# Fitting a nanobody to the edge of a STAS domain

The surface covered by this nanobody lies on a bacterial STAS domain-containing protein, where a β-strand near the N-terminus runs beside a helix. The strand offers backbone hydrogen bonds, and both elements present a mixture of polar and hydrophobic side chains.

Target sequence: MTIDTAITQKENETEIMITGELDEQGAEQLKEAFTALLAQAPTVVKINLIGTEIMGSSAIGKILLFYKNFTVGGGRLSVINLAPHLLELFKELKLDSLFPIVGR

Starting nanobody: QVQLVESGGGLVRTGGSLRLSCAASGSHASLYIFKWYRQAPGLQREWIATIYPKRIVVYASSVEGRFTGSRENEETVYLYLNNLEPEDTAVYYCEVYNQYSKLSYWGQGTQVTVSS

Predicted complex (target, then binder):
């Protein structure tokens, strides 16, 4: 067990807060959390990473796959509360060109 | 067929905490989805949280940050109620949905009363 996922539904947006290490096992749990999130039929999603200090390439891949699938349907994604080193990593990977990213 | 038992309600002062539990027994428990609701006198029943397998919890905005759902094992979930206020006074209900059978079962409810 590597992550906890809390999804909060609001009127015009849905926030998914992830706590724990997004290693390879955490990335698989994240994939399942995205499935539960999509079942809520959201139109705006914020991924809140306030509780995440470590993120591997598998988790980044899951986020990118979610982004692709979600935006095909017209959804809007942003990622918030990135730790400084993760914010730098996301910028190095040019993910800020795909969706808004916000540091802590 | 699912047998479901709720417990953990009681009387607490404002600012207090409680842990509610819901235990459901039956086949295919790895496929159970648990939902928590509450109903105050004279009000409609309010959904407050859904606890999926694999540590995924969905919360209503009204309880965000104060209530925490957790899954002890395939058959048992908890709802931690923190920073309780008098308006949290209600009967709290657990529903279990078995994804295999497509059937839902409801508990009897457990009373939570928050005094000043």

All structures and binding effects here are computed, not measured, and may be mistaken. Nanobody positions are numbered sequentially, without an antibody numbering scheme.

The starting binder engages mainly through positions 54 to 59 of its second complementarity-determining region (CDR2). Each mutant is built from the best design so far, called the incumbent, and compared with it.

## Mutant 1

The mutation is K to T at position 54, where the lysine lies against target E32 and forms a salt bridge with it. Predicted affinity falls sharply, and no reliable binding pose emerges. The lost charge need not be the cause: threonine branches close to the backbone and may suit this part of CDR2 poorly.

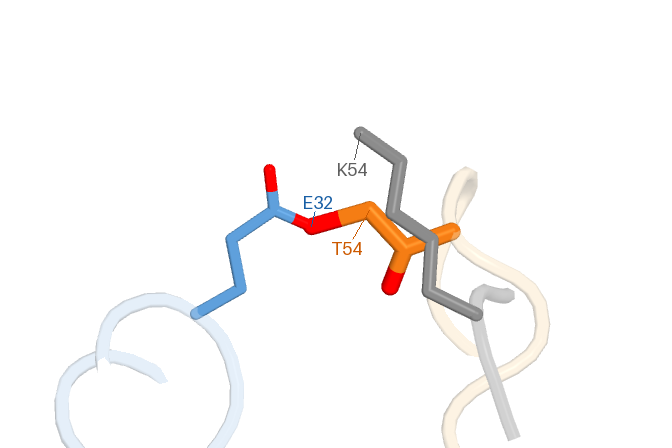
K to T at position 54 beside target E32, with the old side chain gray, the new one orange and target residues blue. Here and below, any dashes link polar atoms that lie close in one sampled model; some don't hold up in repeat predictions, and the text doesn't count them.

## Mutant 2

Binder I56 rests on E32 and A33 of the target helix. With I to Q at position 56, the mutant comes out far behind in the prediction and cannot be placed with confidence. A polar amide is probably a poor substitute for hydrocarbon in this sheltered spot.

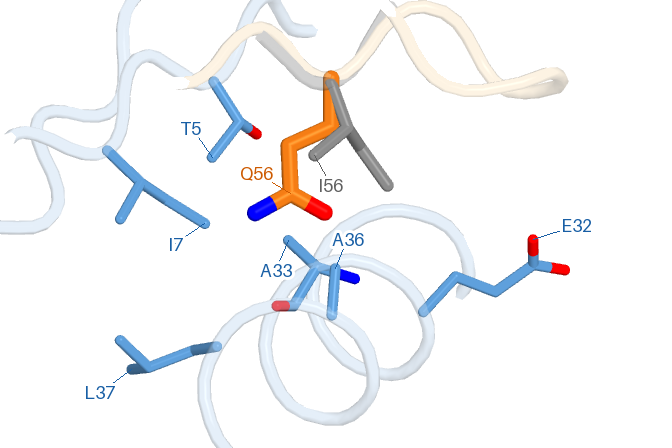
I to Q at position 56, overlaid on the incumbent's pose near target I7, E32, A33 and A36.

## Mutant 3

Three mutations arrive together: K to T at position 54, V to I at position 58 and Y to V at position 59. The original residues touch target E32, I7 and A6 respectively, and the tyrosine's backbone bonds to I7 and Q9. The mutant ranks far lower, with no dependable pose. The threonine could account for this alone, so little is learned about the other two.

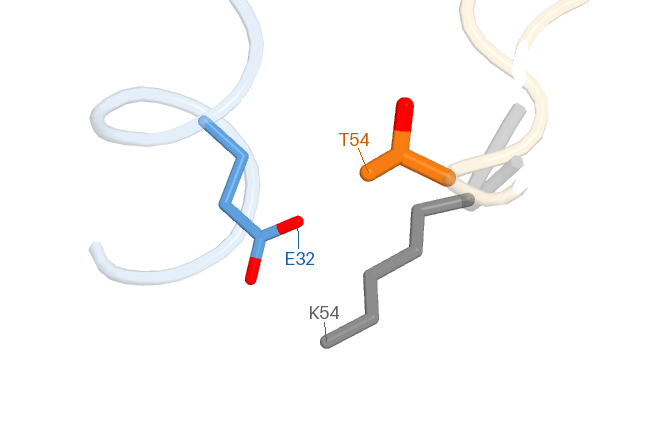
K to T at position 54, superimposed on the incumbent's pose beside target E32.

## Mutant 4

V to A at position 57 trims a residue whose backbone hydrogen-bonds to target T5 and I7. The modelled interaction gets much weaker, and the binder's placement becomes uncertain. Alanine has the same backbone groups but favors β-structure less than valine, so the segment may be less ready to pair with the target strand.

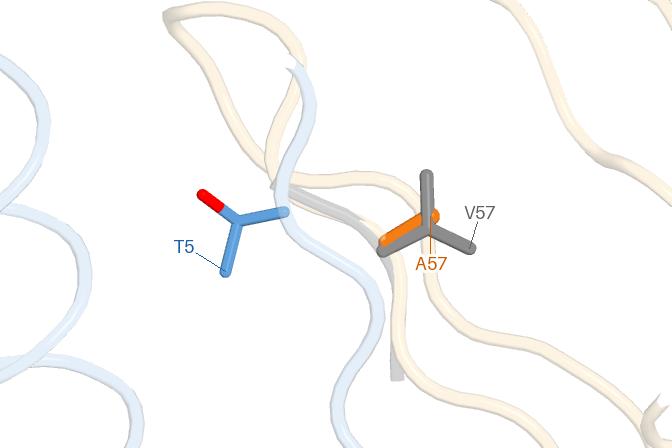
V to A at position 57, overlaid on the incumbent's pose beside target T5.

## Mutant 5

This mutant combines K to L at position 54, V to K at position 57 and N to S at position 98. Binder K54 pairs with target E32, V57 bonds to the target strand, and N98 in CDR3 has no lasting contact. It underperforms badly in silico, without a credible pose. Losing the strand-favoring valine is one plausible cause, though the effects cannot be separated.

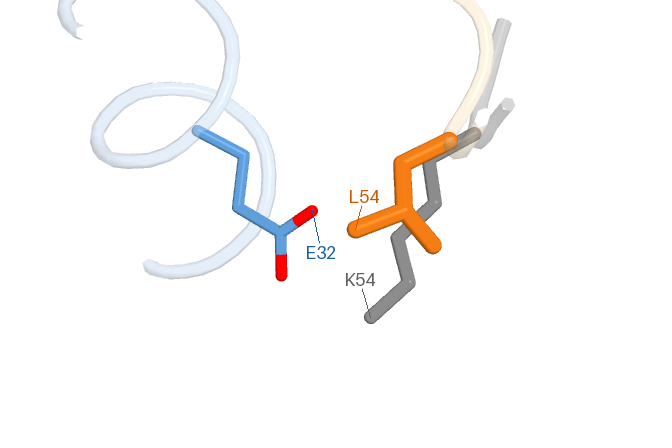
K to L at position 54, laid over the incumbent's pose near target E32.

## Mutant 6

V to I at position 58, now made alone, adds one carbon to a side chain that leans on target I7. Predicted affinity rises, and this mutant becomes the incumbent. Binder I58 keeps the I7 contact and also reaches Q40 on the target helix. Isoleucine probably preserves valine's preference for a strand while better filling the space between the target's strand and helix.

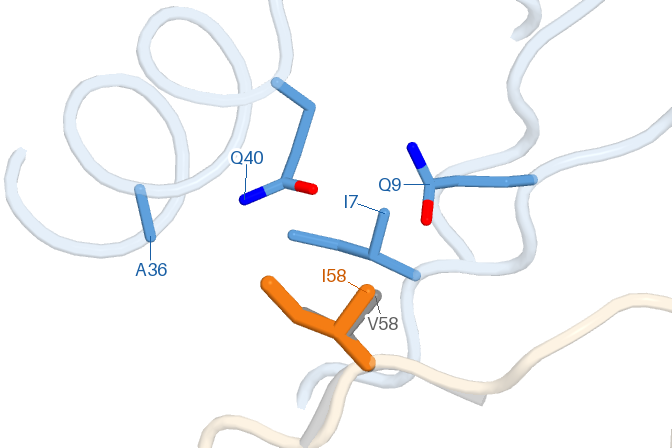
V to I at position 58 among target I7, Q9, A36 and Q40.

## Mutant 7

In CDR3, Q to K at position 99 replaces a residue with no regular partner on the target. Predicted affinity is essentially unchanged, and the mutation is not kept. The lysine finds no partner either, which likely explains why its charge matters so little.

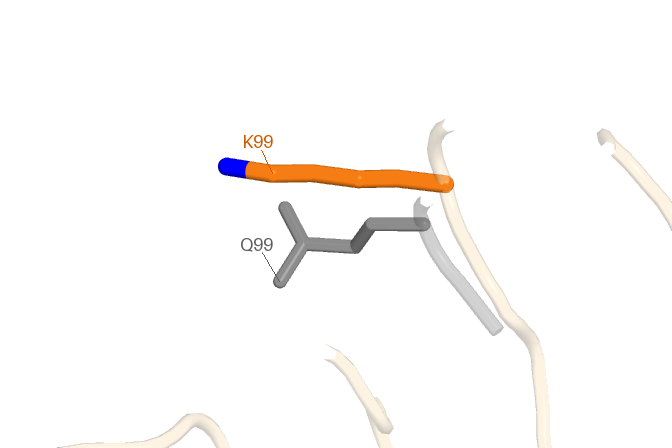
Q to K at position 99, with no target residue near enough to draw.

## Mutant 8

The mutation is I to P at position 56, the residue that covers target E32 and A33. The modelled interaction weakens greatly, leaving no convincing pose. Proline offers less reach and restricts the backbone, so it may both lose the helix contact and distort the neighbors that bond to the target strand.

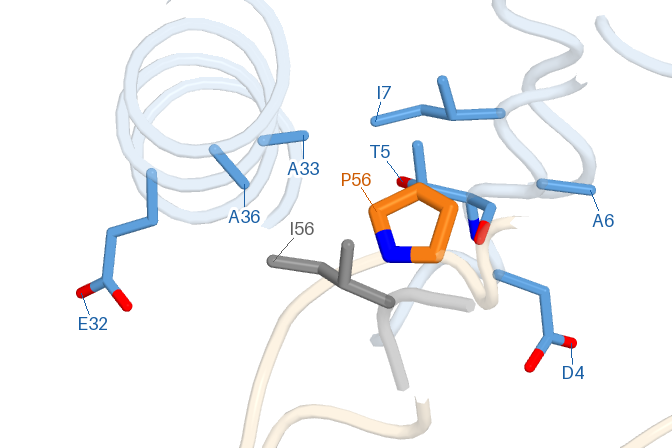
I to P at position 56, overlaid on the incumbent's pose near target T5, I7, E32 and A33.

## Mutant 9

K to A at position 54 removes the side chain that forms the salt bridge with target E32. The mutant comes out about level in the prediction, so the incumbent stays. Alanine only grazes target I3, Q29 and E32, and a backbone hydrogen bond between binder S61 and target Q9 disappears. The salt bridge thus seems dispensable, at least with I58 present, and the earlier result with threonine may reflect that residue's shape.

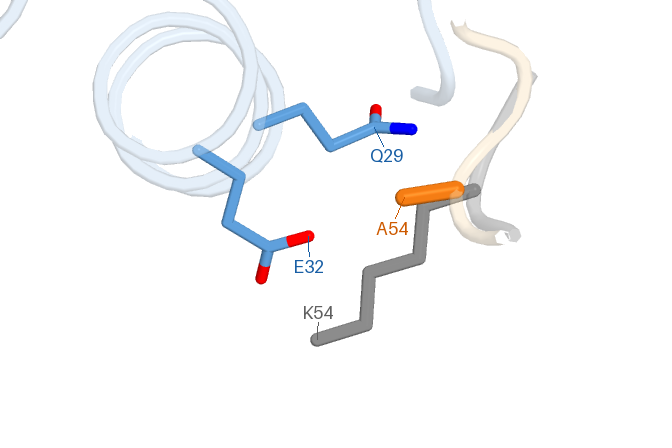
K to A at position 54 near target Q29 and E32.

## Mutant 10

Here K to A at position 54 is joined by H to S at position 28 and Y to M at position 52. Binder K54 meets target E32, Y52 lies on target A36, and H28 in CDR1 has no persistent contact. The mutant ranks far lower. It adopts a different pose, with M52 against target S57, I60 and L93, A54 brushing target S57, and S28 still unengaged. Changing two helix contacts at once may loosen the original arrangement, but no single mutation can be blamed.

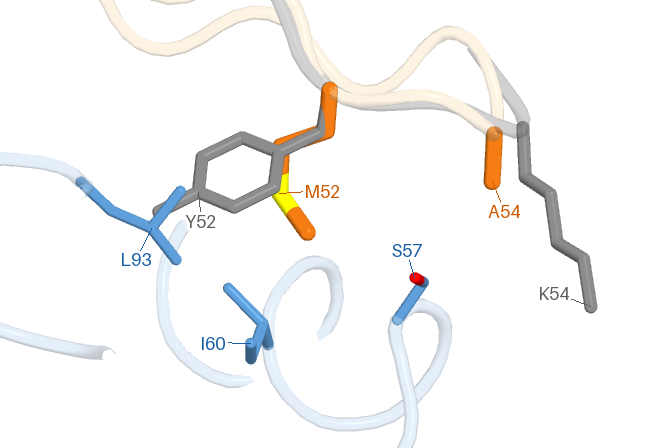
Y to M at position 52 and K to A at position 54 near target S57, I60 and L93, with the incumbent overlaid on the mutant's pose.

## Mutant 11

L to P at position 31 alters a CDR1 residue that makes no consistent contact with the target. Predicted affinity holds about steady, and the incumbent is retained. Proline also stays off the interface, and this loop apparently accommodates its rigid ring.

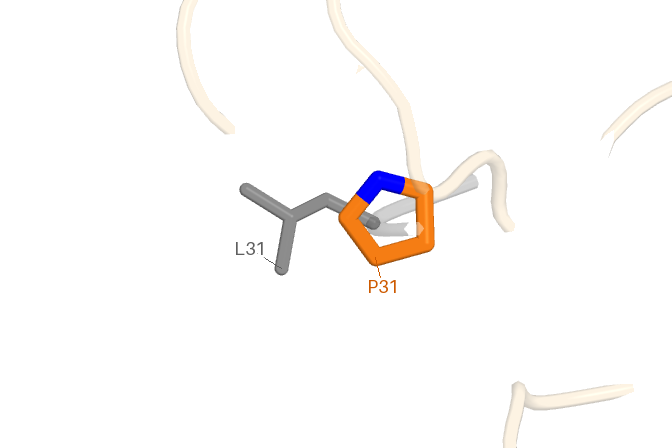
L to P at position 31, with no target residue close enough to show.

## Mutant 12

I to Y at position 56 puts an aromatic ring where isoleucine meets target E32 and A33. Predicted affinity drops steeply, and the complex has no well-defined arrangement. Tyrosine offers plenty of nonpolar surface, but its ring is probably too bulky for the space beside the helix.

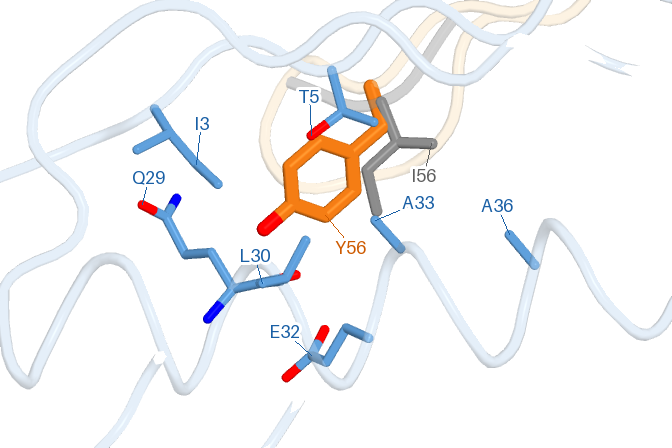
I to Y at position 56, superimposed on the incumbent's pose near target Q29, L30, E32 and A33.

## Mutant 13

The mutations are R to Q at position 55, I to V at position 58 and Y to K at position 59. Binder R55 forms a salt bridge with target D4 and hydrogen bonds with the backbone of I3 and T5. Binder I58 touches target I7 and Q40, while Y59 covers A6 and bonds to the strand. The mutant trails far behind in the prediction, with no trustworthy pose. Losses of charge pairing and packing may add up along the strand.

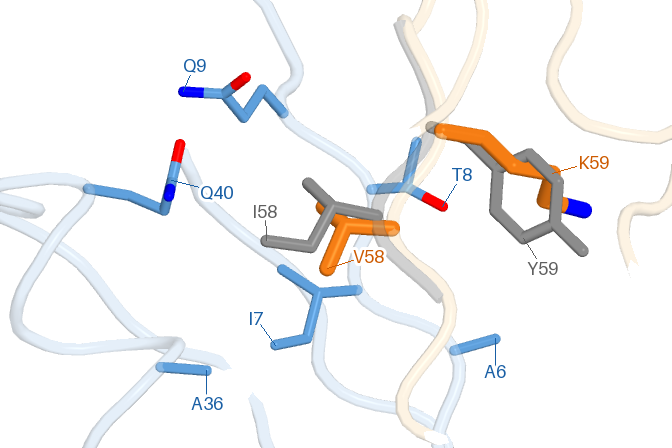
I to V at position 58 and Y to K at position 59, overlaid on the incumbent's pose near target A6, I7, Q9 and Q40.

## Mutant 14

This mutant carries Y to F at position 32, I to V at position 58 and L to E at position 103. Of the old residues, only I58 steadily touches the target, at I7 and Q40. The modelled interaction gets weaker. Valine still contacts target I7, Q9 and Q40, and the other two remain unengaged, so the contacts do not explain the decline. Its direction does agree with the earlier preference for isoleucine.

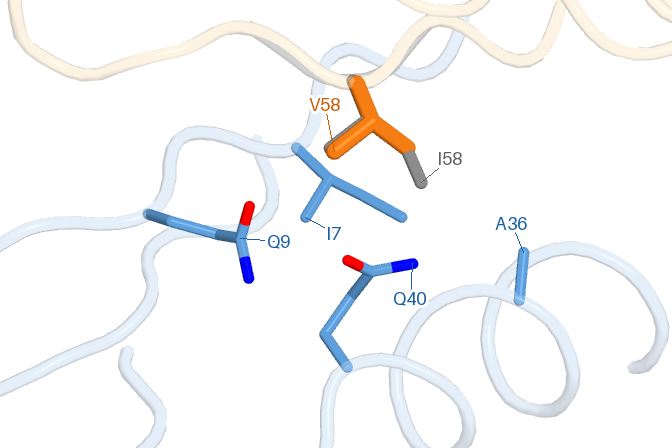
I to V at position 58 among target I7, Q9, A36 and Q40.

## Mutant 15

I to R at position 56 brings a positive charge to the residue lying on target E32 and A33. The mutant heavily underperforms in silico and cannot be reliably positioned. Although arginine could in principle pair with E32, the site seems to require a compact hydrophobic group on an unstrained backbone. That reading also fits glutamine, proline and tyrosine.

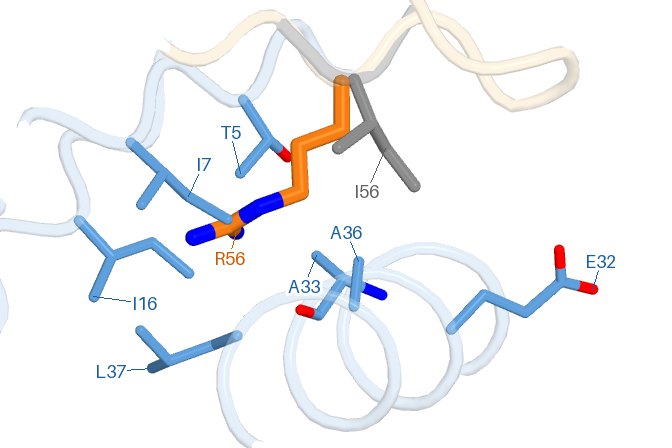
I to R at position 56, laid over the incumbent's pose near target I7, I16, E32 and A33.

## Mutant 16

L to P at position 31 returns alongside Y to L at position 52 and S to E at position 101. Binder Y52 rests on target A36, while L31 and S101 lack stable contacts. The mutant outperforms the incumbent in silico, and all three mutations are carried forward.

Binder L52 only skims target A36, P31 and E101 stay off the interface, and I56 gains a contact with A36. The smaller residue at position 52 may let I56 settle against the helix. Proline alone made little difference, but neither of the other mutations is tested separately, so the credit belongs to the combination.

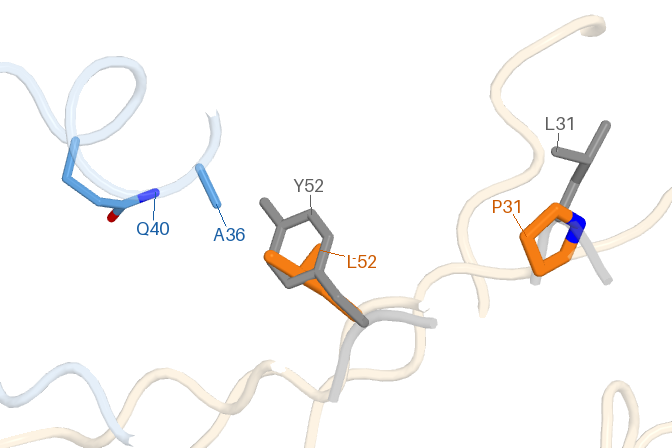
Y to L at position 52 and L to P at position 31, shown with target A36 and Q40.

## Mutant 17

The new incumbent receives Y to F at position 32, I to V at position 58 and N to D at position 98. Binder I58 now contacts target I7, Q9 and Q40, whereas Y32 and N98 have no regular partners. Predicted affinity falls a long way, and the pose becomes unreliable. Shortening I58 is the most direct explanation, though the other mutations could act through loop shape.

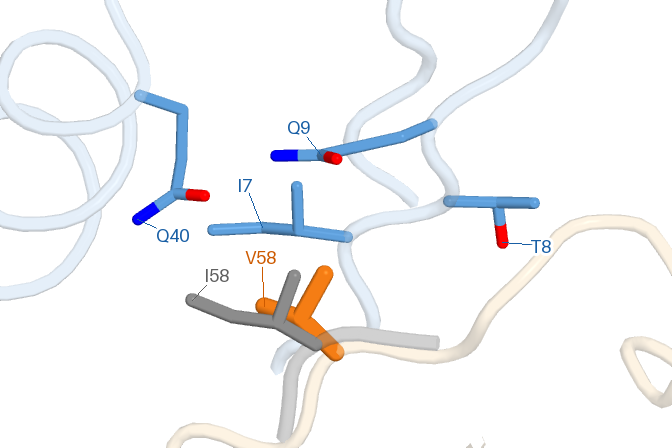
I to V at position 58, overlaid on the incumbent's pose near target I7, T8, Q9 and Q40.

## Mutant 18

P to L at position 31 accompanies Y to F at position 32 and I to V at position 58. Again only I58 engages the target, through I7, Q9 and Q40. The mutant ranks much lower, with no secure placement. Reduced packing at position 58 may contribute, but phenylalanine at position 32 also appears in mutants 14 and 17 and is never tested alone.

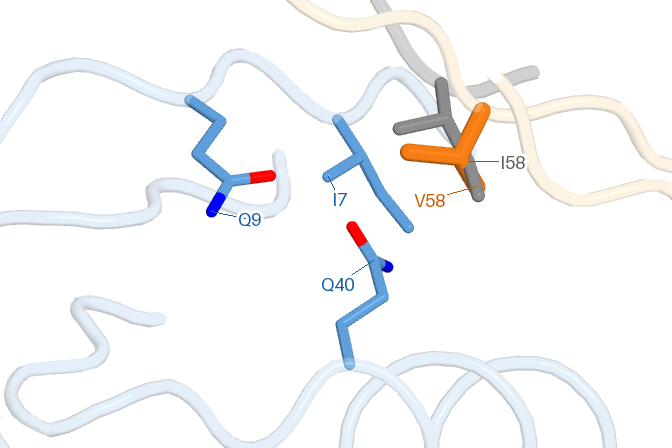
I to V at position 58 beside target I7, Q9 and Q40.

## Mutant 19

The mutations are R to N at position 55, V to M at position 57 and I to T at position 58. Binder R55 pairs with target D4, V57 bonds to T5 and I7, and I58 sits against I7, Q9 and Q40. The modelled interaction becomes far weaker, and no clear pose remains. Losing a salt bridge, a β-branched strand residue and a hydrophobic contact could each play a part.

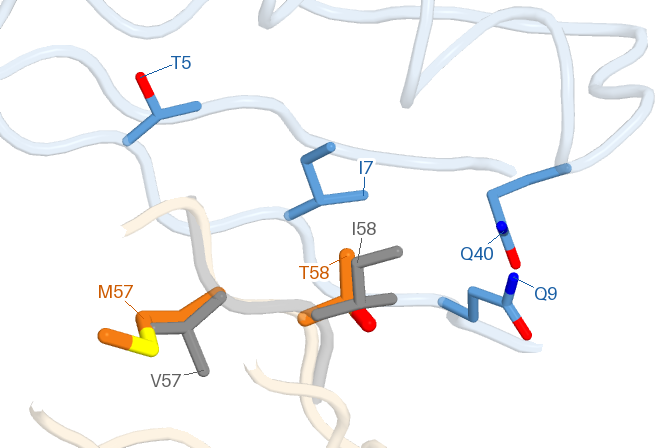
I to T at position 58 and V to M at position 57, overlaid on the incumbent's pose near target T5, I7, Q9 and Q40.

## What this target wants from a binder

The best design is mutant 16, which comes out far ahead of the starting nanobody in the prediction. It carries L to P at position 31, Y to L at position 52, V to I at position 58 and S to E at position 101. Confidence in its modelled interface is moderate.

Final nanobody: QVQLVESGGGLVRTGGSLRLSCAASGSHASPYIFKWYRQAPGLQREWIATILPKRIVIYASSVEGRFTGSRENEETVYLYLNNLEPEDTAVYYCEVYNQYEKLSYWGQGTQVTVSS

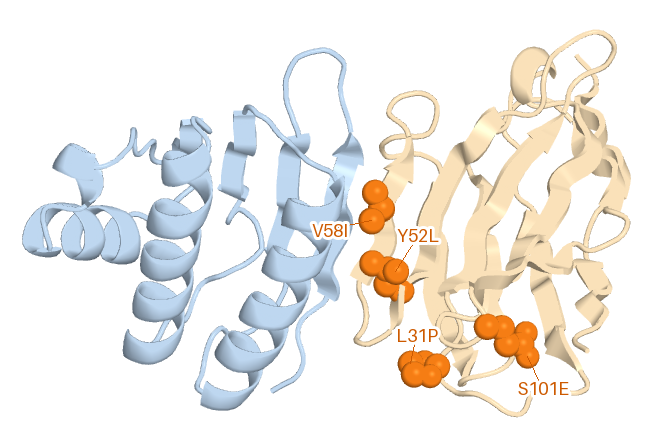
The whole final complex, with the target pale blue, the binder pale orange and side chains that differ from the start as orange spheres.

The predictions favor a binder that pairs with the target's exposed strand. The backbones of binder R55, V57, Y59 and S61 hydrogen-bond to target T5, I7 and Q9, and strand-forming valine is preferred to alanine at position 57. Two branched hydrophobic side chains bridge strand and helix: I56 against target T5, E32, A33 and A36, and I58 against target I7, Q9 and Q40.

Salt bridges flank this core, from binder R55 to target D4 and from framework E64 to target K10, although E64 also lies near the like-charged target E15. Binder Y59 covers target A6. Keeping these side chains is reasonable but less well supported, since R55 and Y59 change only in combinations and E64 never changes.

The predictions leave some room at the margin, accepting alanine at position 54 and, in the final combination, leucine at position 52. They disfavor threonine at position 54, alanine at position 57, a shorter side chain at position 58, and a polar, charged, bulky aromatic or proline residue at position 56.